The target is the thioredoxin domain of chloroplastic thioredoxin M3 from rice (Oryza sativa subsp. japonica). The site runs from the tryptophan beside its active-site cysteines across neighbouring loops and a short helix, and the binder is a nanobody (VHH). All structures and binding changes here are computed predictions, not observations.

Target sequence: AYSPRGAKTITACSWNEYVICSDIPVLIEFWASWCGPCRMVHRIVDEIAQEYAGRIKCYKLDTDDYPQVATSYSIERIPTVLLFKDGEKTHSITGTLPKAVYVRAIEKSIS

Starting nanobody: EVQLLESGGGEVQPGGSLRLSCAASGSPISTTSTSWYRQAPGKQREWVSTIKPDGGTLYAESVKGRFTISRDNAKNTLYLQMSSLRAEDTAVYYCARYGRSVDNPNINYEYWGQGTLVTVKP

Structure prediction before any mutation:
């Protein structure tokens, strides 16, 4: 059985629909399977997705599978979390930071 | 420390072929994805191709069917075989890979070589 929790994985094909055209803010984690530090941010993003359900959208994008998207947003470091509002990037958070850093950025976007 | 050194660039006629090499030092090239990028004069840098740790490959649409990425893990070297070259392929080609920062182990930085120039003459 399939029981999804937390942030969904998105593809380059769905980027415009899920991120650019979103009517609520979008949080996106850029990651790769070989990236050890990305595991900590996965957990934080999944918690945020659950806590902010309906108020923001949370996604994860695998940079190995979708390098074109990562390149277009100049993702030179992972993990990196981007926030979008009204189709525009508003925040970029690089590295494994405390959850509160992500939450503060989110609260600015939804206020 | 990750270091990358590209070679193999040069001048070629349309329809011709070149093979670029990227010699890597530091950690084994197979532990992260490694990629080729290019930048033509006056344009943004664009992604060309990636080879993943598991050997899977990806290509930009503009080069699919004409370029082949590969690596030799024993020589710690990344390759780009370019064929059916066109004028729009003229660019400085860079290899890039992620590596852990000495100063911040919580971030994987993308490291770049110095580039090698490919010129496709009209």
């Amino acid at each position: 059985a399939y029981s999804p929790r937390g942030a969904k994985t998105i593809t380059a094909c769905s980027w415009n629909e899920y991120v650019i055209c979103s009517d609520i803010p979008v949080l996106i984690e850029f990651w790769a399977s070989w990236c050890g530090p990305c595991r900590m941010v996965h957990r934080i993003v999944d918690e945020i997705a659950q806590e902010y359900a309906g108020r923001i959208k949370c996604y994860k994008l695998d940079t190995d599978d979708y390098p074109q998207v990562a390149t277009s947003y100049s993702i030179e470091r992972i993990p990196t979390v981007l926030l979008f509002k009204d189709g525009e990037k508003t925040h970029s958070i690089t590295g494994t930071l405390p959850k509160a850093v992500y939450v503060r950025a989110i609260e600015k976007s939804i206020s | 420390e990750v270091q990358l050194l590209e070679s193999g660039g040069g001048e070629v006629q349309p329809g011709g072929s070149l093979r670029l090499s990227c010699a890597a030092s530091g950690s084994p090239i197979s532990t992260t994805s490694t990629s080729w990028y290019r930048q033509a004069p006056g344009k943004q840098r664009e992604w060309v191709s990636t080879i993943k740790p598991d050997g899977g490959t990806l290509y930009a649409e503009s080069v699919k069917g004409r370029f082949t990425i590969s690596r030799d893990n024993a020589k710690n070297t990344l390759y780009l075989q370019m064929s059916s070259l066109r004028a729009e392929d003229t660019a400085v080609y860079y290899c890039a890979r992620y590596g852990r920062s000495v100063d911040n182990p919580n971030i994987n930085y993308e490291y770049w070589g110095q580039g090698t120039l490919v010129t496709v003459k009209p």

Numbering is sequential along each chain, without an antibody scheme. At the start, target Trp34 is surrounded by binder Thr32, Pro53, Tyr98 and Asn108. Binder Ser33 hydrogen-bonds to target Asp64, and binder Lys52 forms a salt bridge with target Asp65. Framework Tyr37 and Trp47 rest on the target helix spanning Pro67 to Thr71, while CDR3 pairs backbone to backbone with target Glu76 and Ile78.

With Ile107Gly in CDR3, affinity is predicted to decrease. The isoleucine lies against target Arg77, Thr94 and Gly95, and the glycine candidate has no dependable bound structure. Removing the side chain probably costs that packing and loosens the loop.

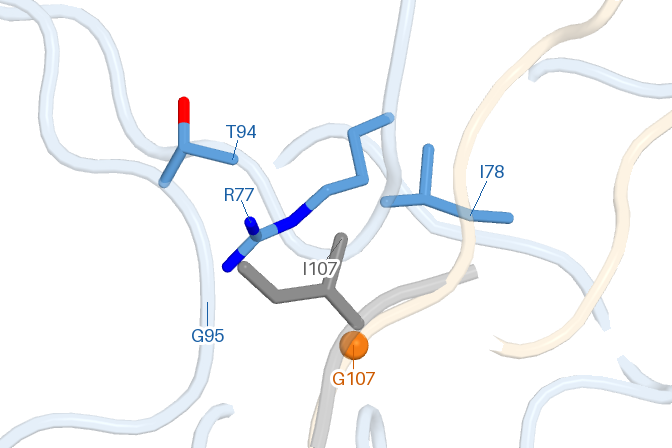
Ile107Gly with target Arg77, Ile78, Thr94 and Gly95, with the old side chain gray, the new residue orange and the target's residues blue. These views use one predicted model apiece and draw its polar contacts as dashes; the text follows the consensus of the predictions, so the two can differ.

Consider Thr32Leu in CDR1. Relative to the best design so far, predicted affinity is lowered. Threonine sits against target Trp34, whereas the leucine candidate cannot be placed reliably. The longer side chain may not fit beside the indole ring, despite being more hydrophobic.

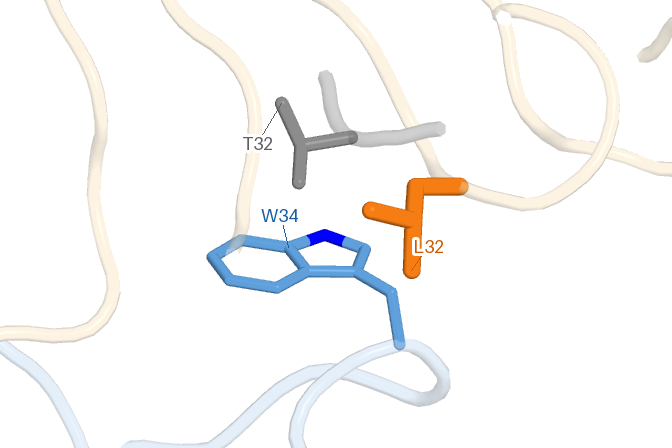
Thr32Leu beside target Trp34.

For Ser33Ala, also in CDR1, the computed verdict is an impaired binder. Serine hydrogen-bonds to target Asp64, and with alanine the binding mode is uncertain. Only the hydroxyl has been removed, which suggests that this small polar group matters.

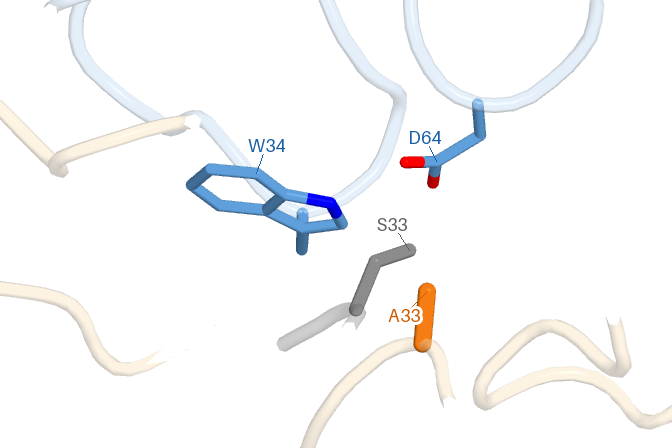
Ser33Ala with target Trp34 and Asp64.

Once Thr32Glu is made, the binder is expected to grip more loosely than the best design so far. No trustworthy pose shows what replaces threonine's contact with target Trp34. Glutamate adds charge, but it shares extra length with leucine, so size may be the common problem.

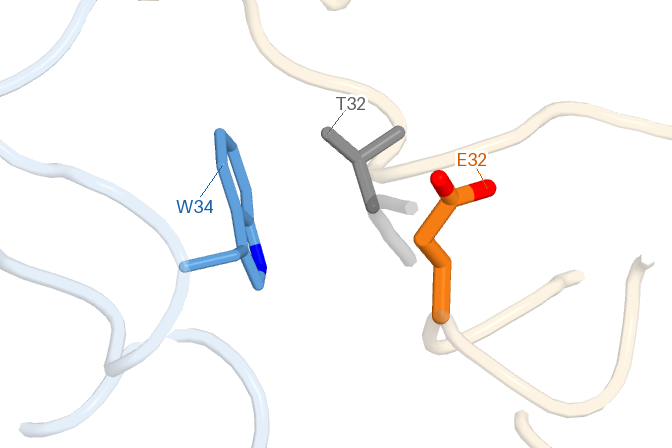
Thr32Glu beside target Trp34.

With Ser33Asn, modelled affinity falls. Asparagine could in principle donate a hydrogen bond to target Asp64 as serine does, but its contacts remain unresolved. Polarity alone seems insufficient, perhaps because the amide reaches too far.

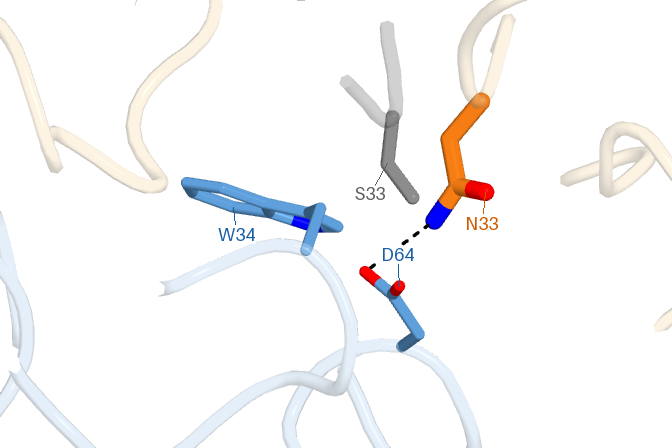
Ser33Asn with target Trp34 and Asp64.

Take Ser33Tyr. Against the best design so far, predicted affinity is reduced. Tyrosine keeps a hydroxyl, but at the far end of a ring, probably beyond the spot where serine meets target Asp64. The complex is too uncertain to confirm this.

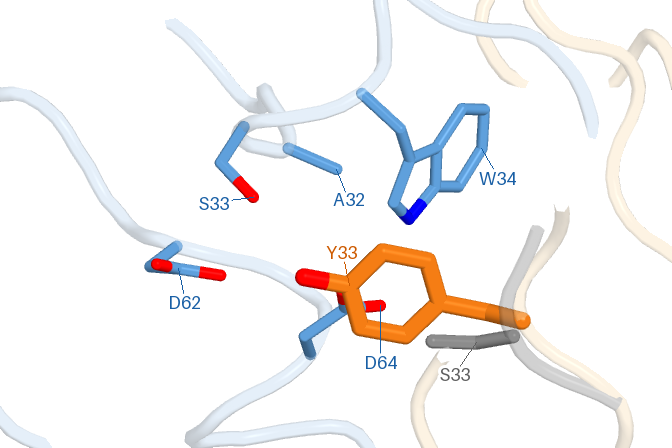
Binder Ser33Tyr laid onto the earlier design's pose, with target Ala32, Ser33, Trp34, Asp62 and Asp64.

The Ser33Arg candidate is computed to be a weaker binder. Trading serine's hydrogen bond for a salt bridge to target Asp64 is chemically plausible, yet no clear binding mode emerges. A complementary charge apparently cannot make up for so long a side chain.

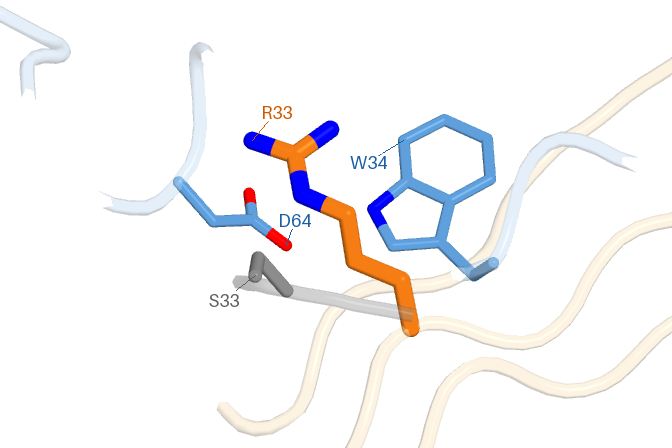
Ser33Arg with target Trp34 and Asp64.

After Asn108Asp in CDR3, the predicted hold on the target is looser. Asparagine touches target Trp34 and shares a backbone hydrogen bond with target Ile78; the aspartate candidate has no reliable placement. The side chains are nearly the same shape, so the likely cost is partly burying a negative charge against a nonpolar surface.

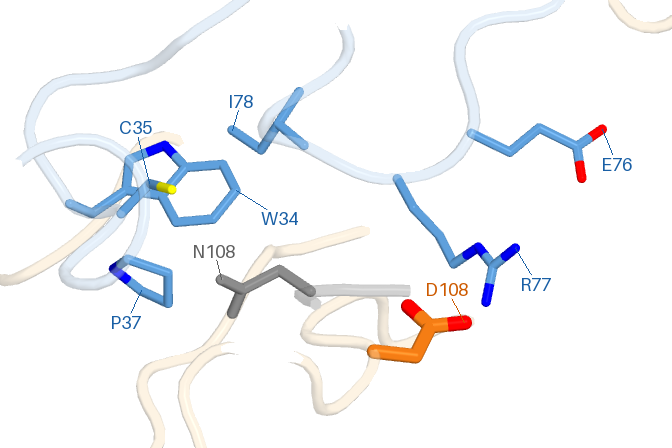
Asn108Asp with target Trp34, Cys35, Pro37, Glu76, Arg77 and Ile78.

In the case of Asn106Ile in CDR3, affinity is expected to drop. Asparagine only grazes target Pro37, Ile78, Pro79, Gly95 and Thr96, and where isoleucine would sit is unclear. Such light contacts do not explain the result, though a β-branched residue might disturb the loop's shape.

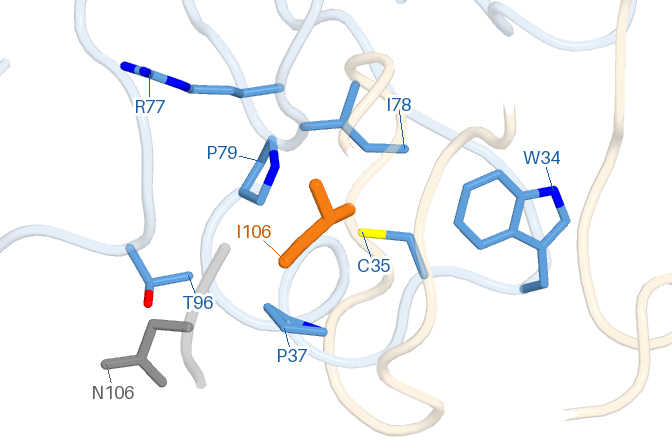
Asn106Ile laid onto the earlier design's pose, with target Trp34, Cys35, Pro37, Arg77, Ile78, Pro79 and Thr96.

Consider Leu58Asp in CDR2, which lowers computed affinity. Leucine rests on target Asp65 and Pro67, and the candidate's own contacts cannot be assigned. Aspartate probably gives up that packing while bringing a like charge next to target Asp65. The starting nanobody remains the best design so far.

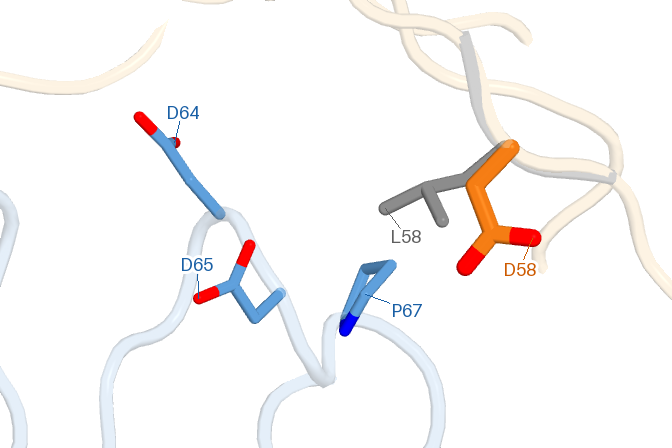
Leu58Asp laid onto the earlier design's pose, with target Asp64, Asp65 and Pro67.

For Tyr98Trp in CDR3, the computed verdict is an improved binder. Tyrosine lies against target Trp34, Arg77 and Ile78 and hydrogen-bonds to the backbone of target Ile75. Tryptophan loses that bond but keeps the packing and extends it to target Glu76. Elsewhere, binder Ser33 gains a hydrogen bond to target Trp34, and binder Leu58 loses its contact with target Pro67. The broader ring seems to cover this loop well enough to outweigh the losses. Trp98 is carried forward.

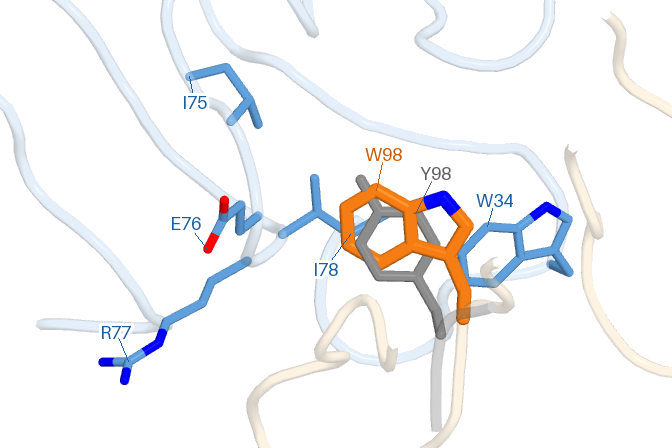
Tyr98Trp with target Trp34, Ile75, Glu76, Arg77 and Ile78.

Once Ser33Tyr is made with Trp98 in place, the binder is predicted to grip far more loosely than the best design so far. Serine here hydrogen-bonds to target Trp34 and Asp64, and the tyrosine candidate again lacks a credible pose. The ring probably breaks those bonds and crowds their partners, so serine stays.

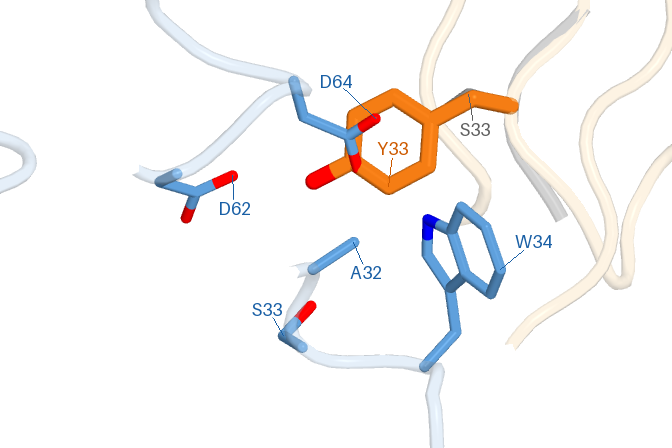
Binder Ser33Tyr laid onto the earlier Trp98 design's pose, with target Ala32, Ser33, Trp34, Asp62 and Asp64.

With Tyr109Gln in CDR3, affinity is predicted to increase. Glutamine leans on target Arg77, as tyrosine does. Binder Asn106 now settles against target Pro37, while binder Ser33 loses its hydrogen bond to target Trp34. The contact at position 109 does not itself explain the gain; a slimmer, more flexible side chain may let the loop seat better. Gln109 is kept alongside Trp98.

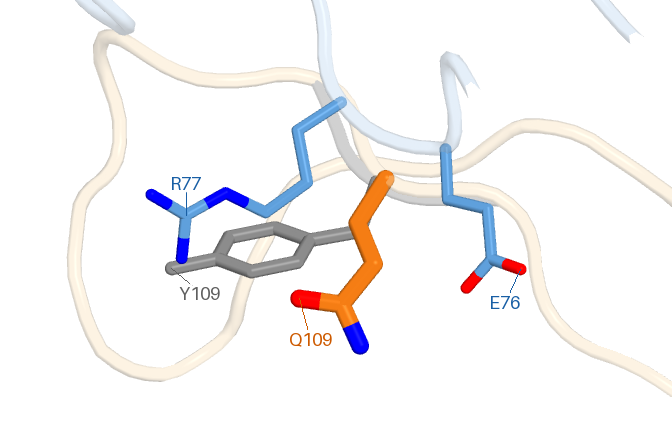
Tyr109Gln with target Glu76 and Arg77.

Take Asn108Tyr. Relative to the best design so far, modelled affinity is raised. Tyrosine preserves asparagine's contact with target Trp34 and the backbone hydrogen bond with Ile78, and also reaches target Cys35 and Pro37. The hydrogen bond from binder Ser33 to target Trp34 returns. A neutral aromatic ring plausibly suits this largely nonpolar active-site surface, which also fits the poorer result with aspartate. Tyr108 is carried forward.

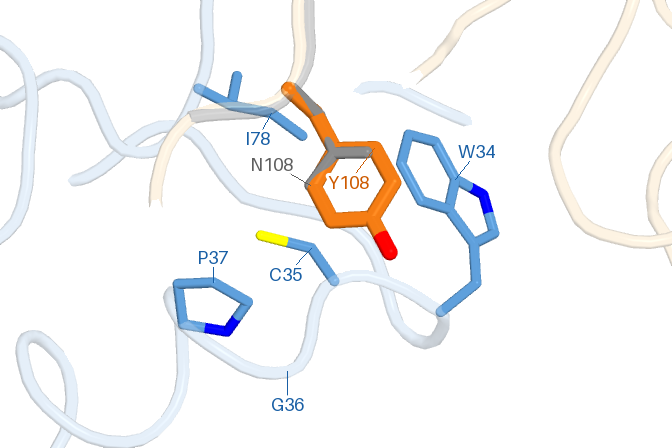
Asn108Tyr with target Trp34, Cys35, Gly36, Pro37 and Ile78.

The Pro105Val candidate is computed to be a roughly equivalent binder. At this CDR3 position, proline and valine alike only brush target Pro37. The position appears peripheral, and proline's rigidity seems dispensable. The substitution is not adopted.

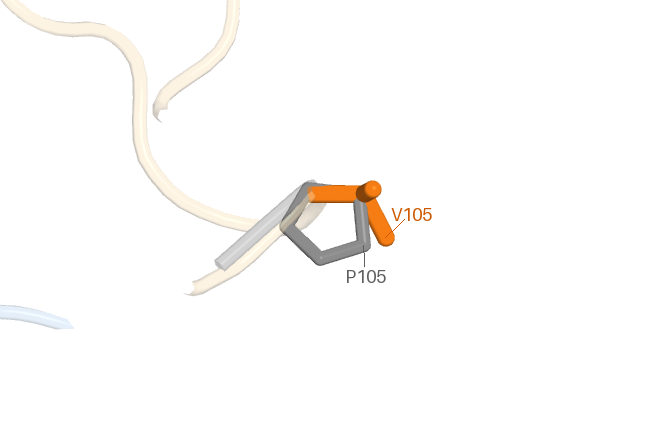
Pro105Val, with no target residue close enough to be drawn.

After Trp98Ser, the expected grip is far looser than that of the best design so far. Tryptophan spans target Trp34, Glu76, Arg77 and Ile78, and with serine no convincing complex is found. So small a side chain probably leaves a gap at the heart of the interface. Trp98 stays.

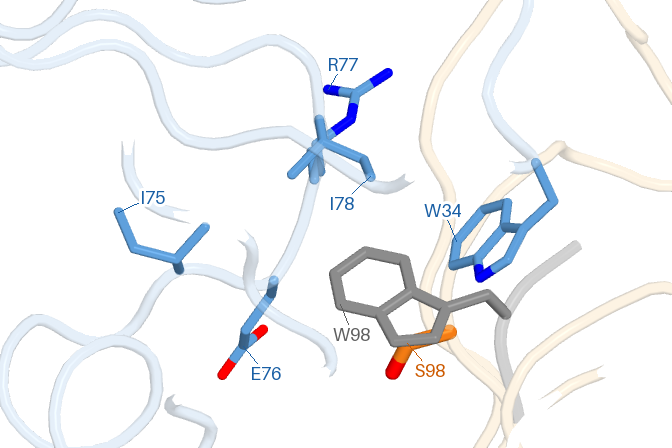
Trp98Ser laid onto the earlier design's pose, with target Trp34, Ile75, Glu76, Arg77 and Ile78.

The highest-ranked design of the series combines Tyr98Trp, Tyr109Gln and Asn108Tyr. Its predicted binding is far better than that of the starting nanobody, and its interface is modelled with confidence.

Final nanobody: EVQLLESGGGEVQPGGSLRLSCAASGSPISTTSTSWYRQAPGKQREWVSTIKPDGGTLYAESVKGRFTISRDNAKNTLYLQMSSLRAEDTAVYYCARWGRSVDNPNIYQEYWGQGTLVTVKP

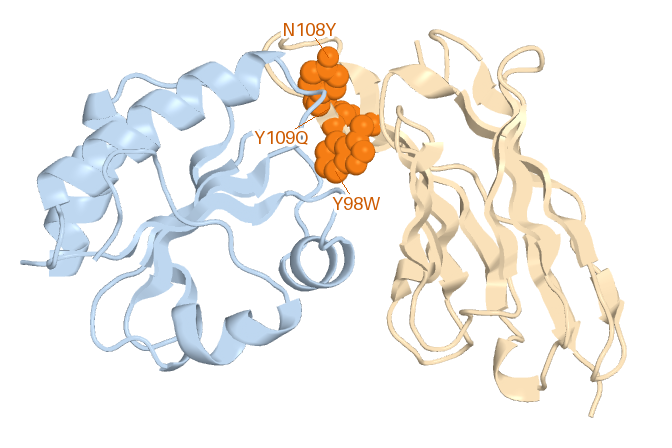
The whole final complex, with the target pale blue, the binder pale orange and the side chains that differ from the start as orange spheres.

The predictions favor a binder that surrounds target Trp34 and pairs its CDR3 backbone with target Glu76 and Ile78. Large aromatics appear to carry this interface: tryptophan at binder position 98 bridges target Trp34 and the Glu76 to Ile78 loop, and tyrosine at 108 covers target Trp34, Cys35 and Pro37. Beside target Arg77, isoleucine is preferred to glycine at binder position 107, and glutamine to tyrosine at 109. In CDR1 the preference is for small hydroxyl side chains, with Thr32 against target Trp34 and Ser33 bonded to target Trp34 and Asp64. The binder's Lys52 salt bridge and its Tyr37 and Trp47 framework contacts are present in the final design, though no candidate tests them.

On the binder, the predictions argue against longer side chains at 32 or 33, removing the hydroxyl at 33, and stripping bulk from 98 or 107. They also disfavor isoleucine at 106 and aspartate at 58 or 108, where the charge would face an acidic or nonpolar part of the target.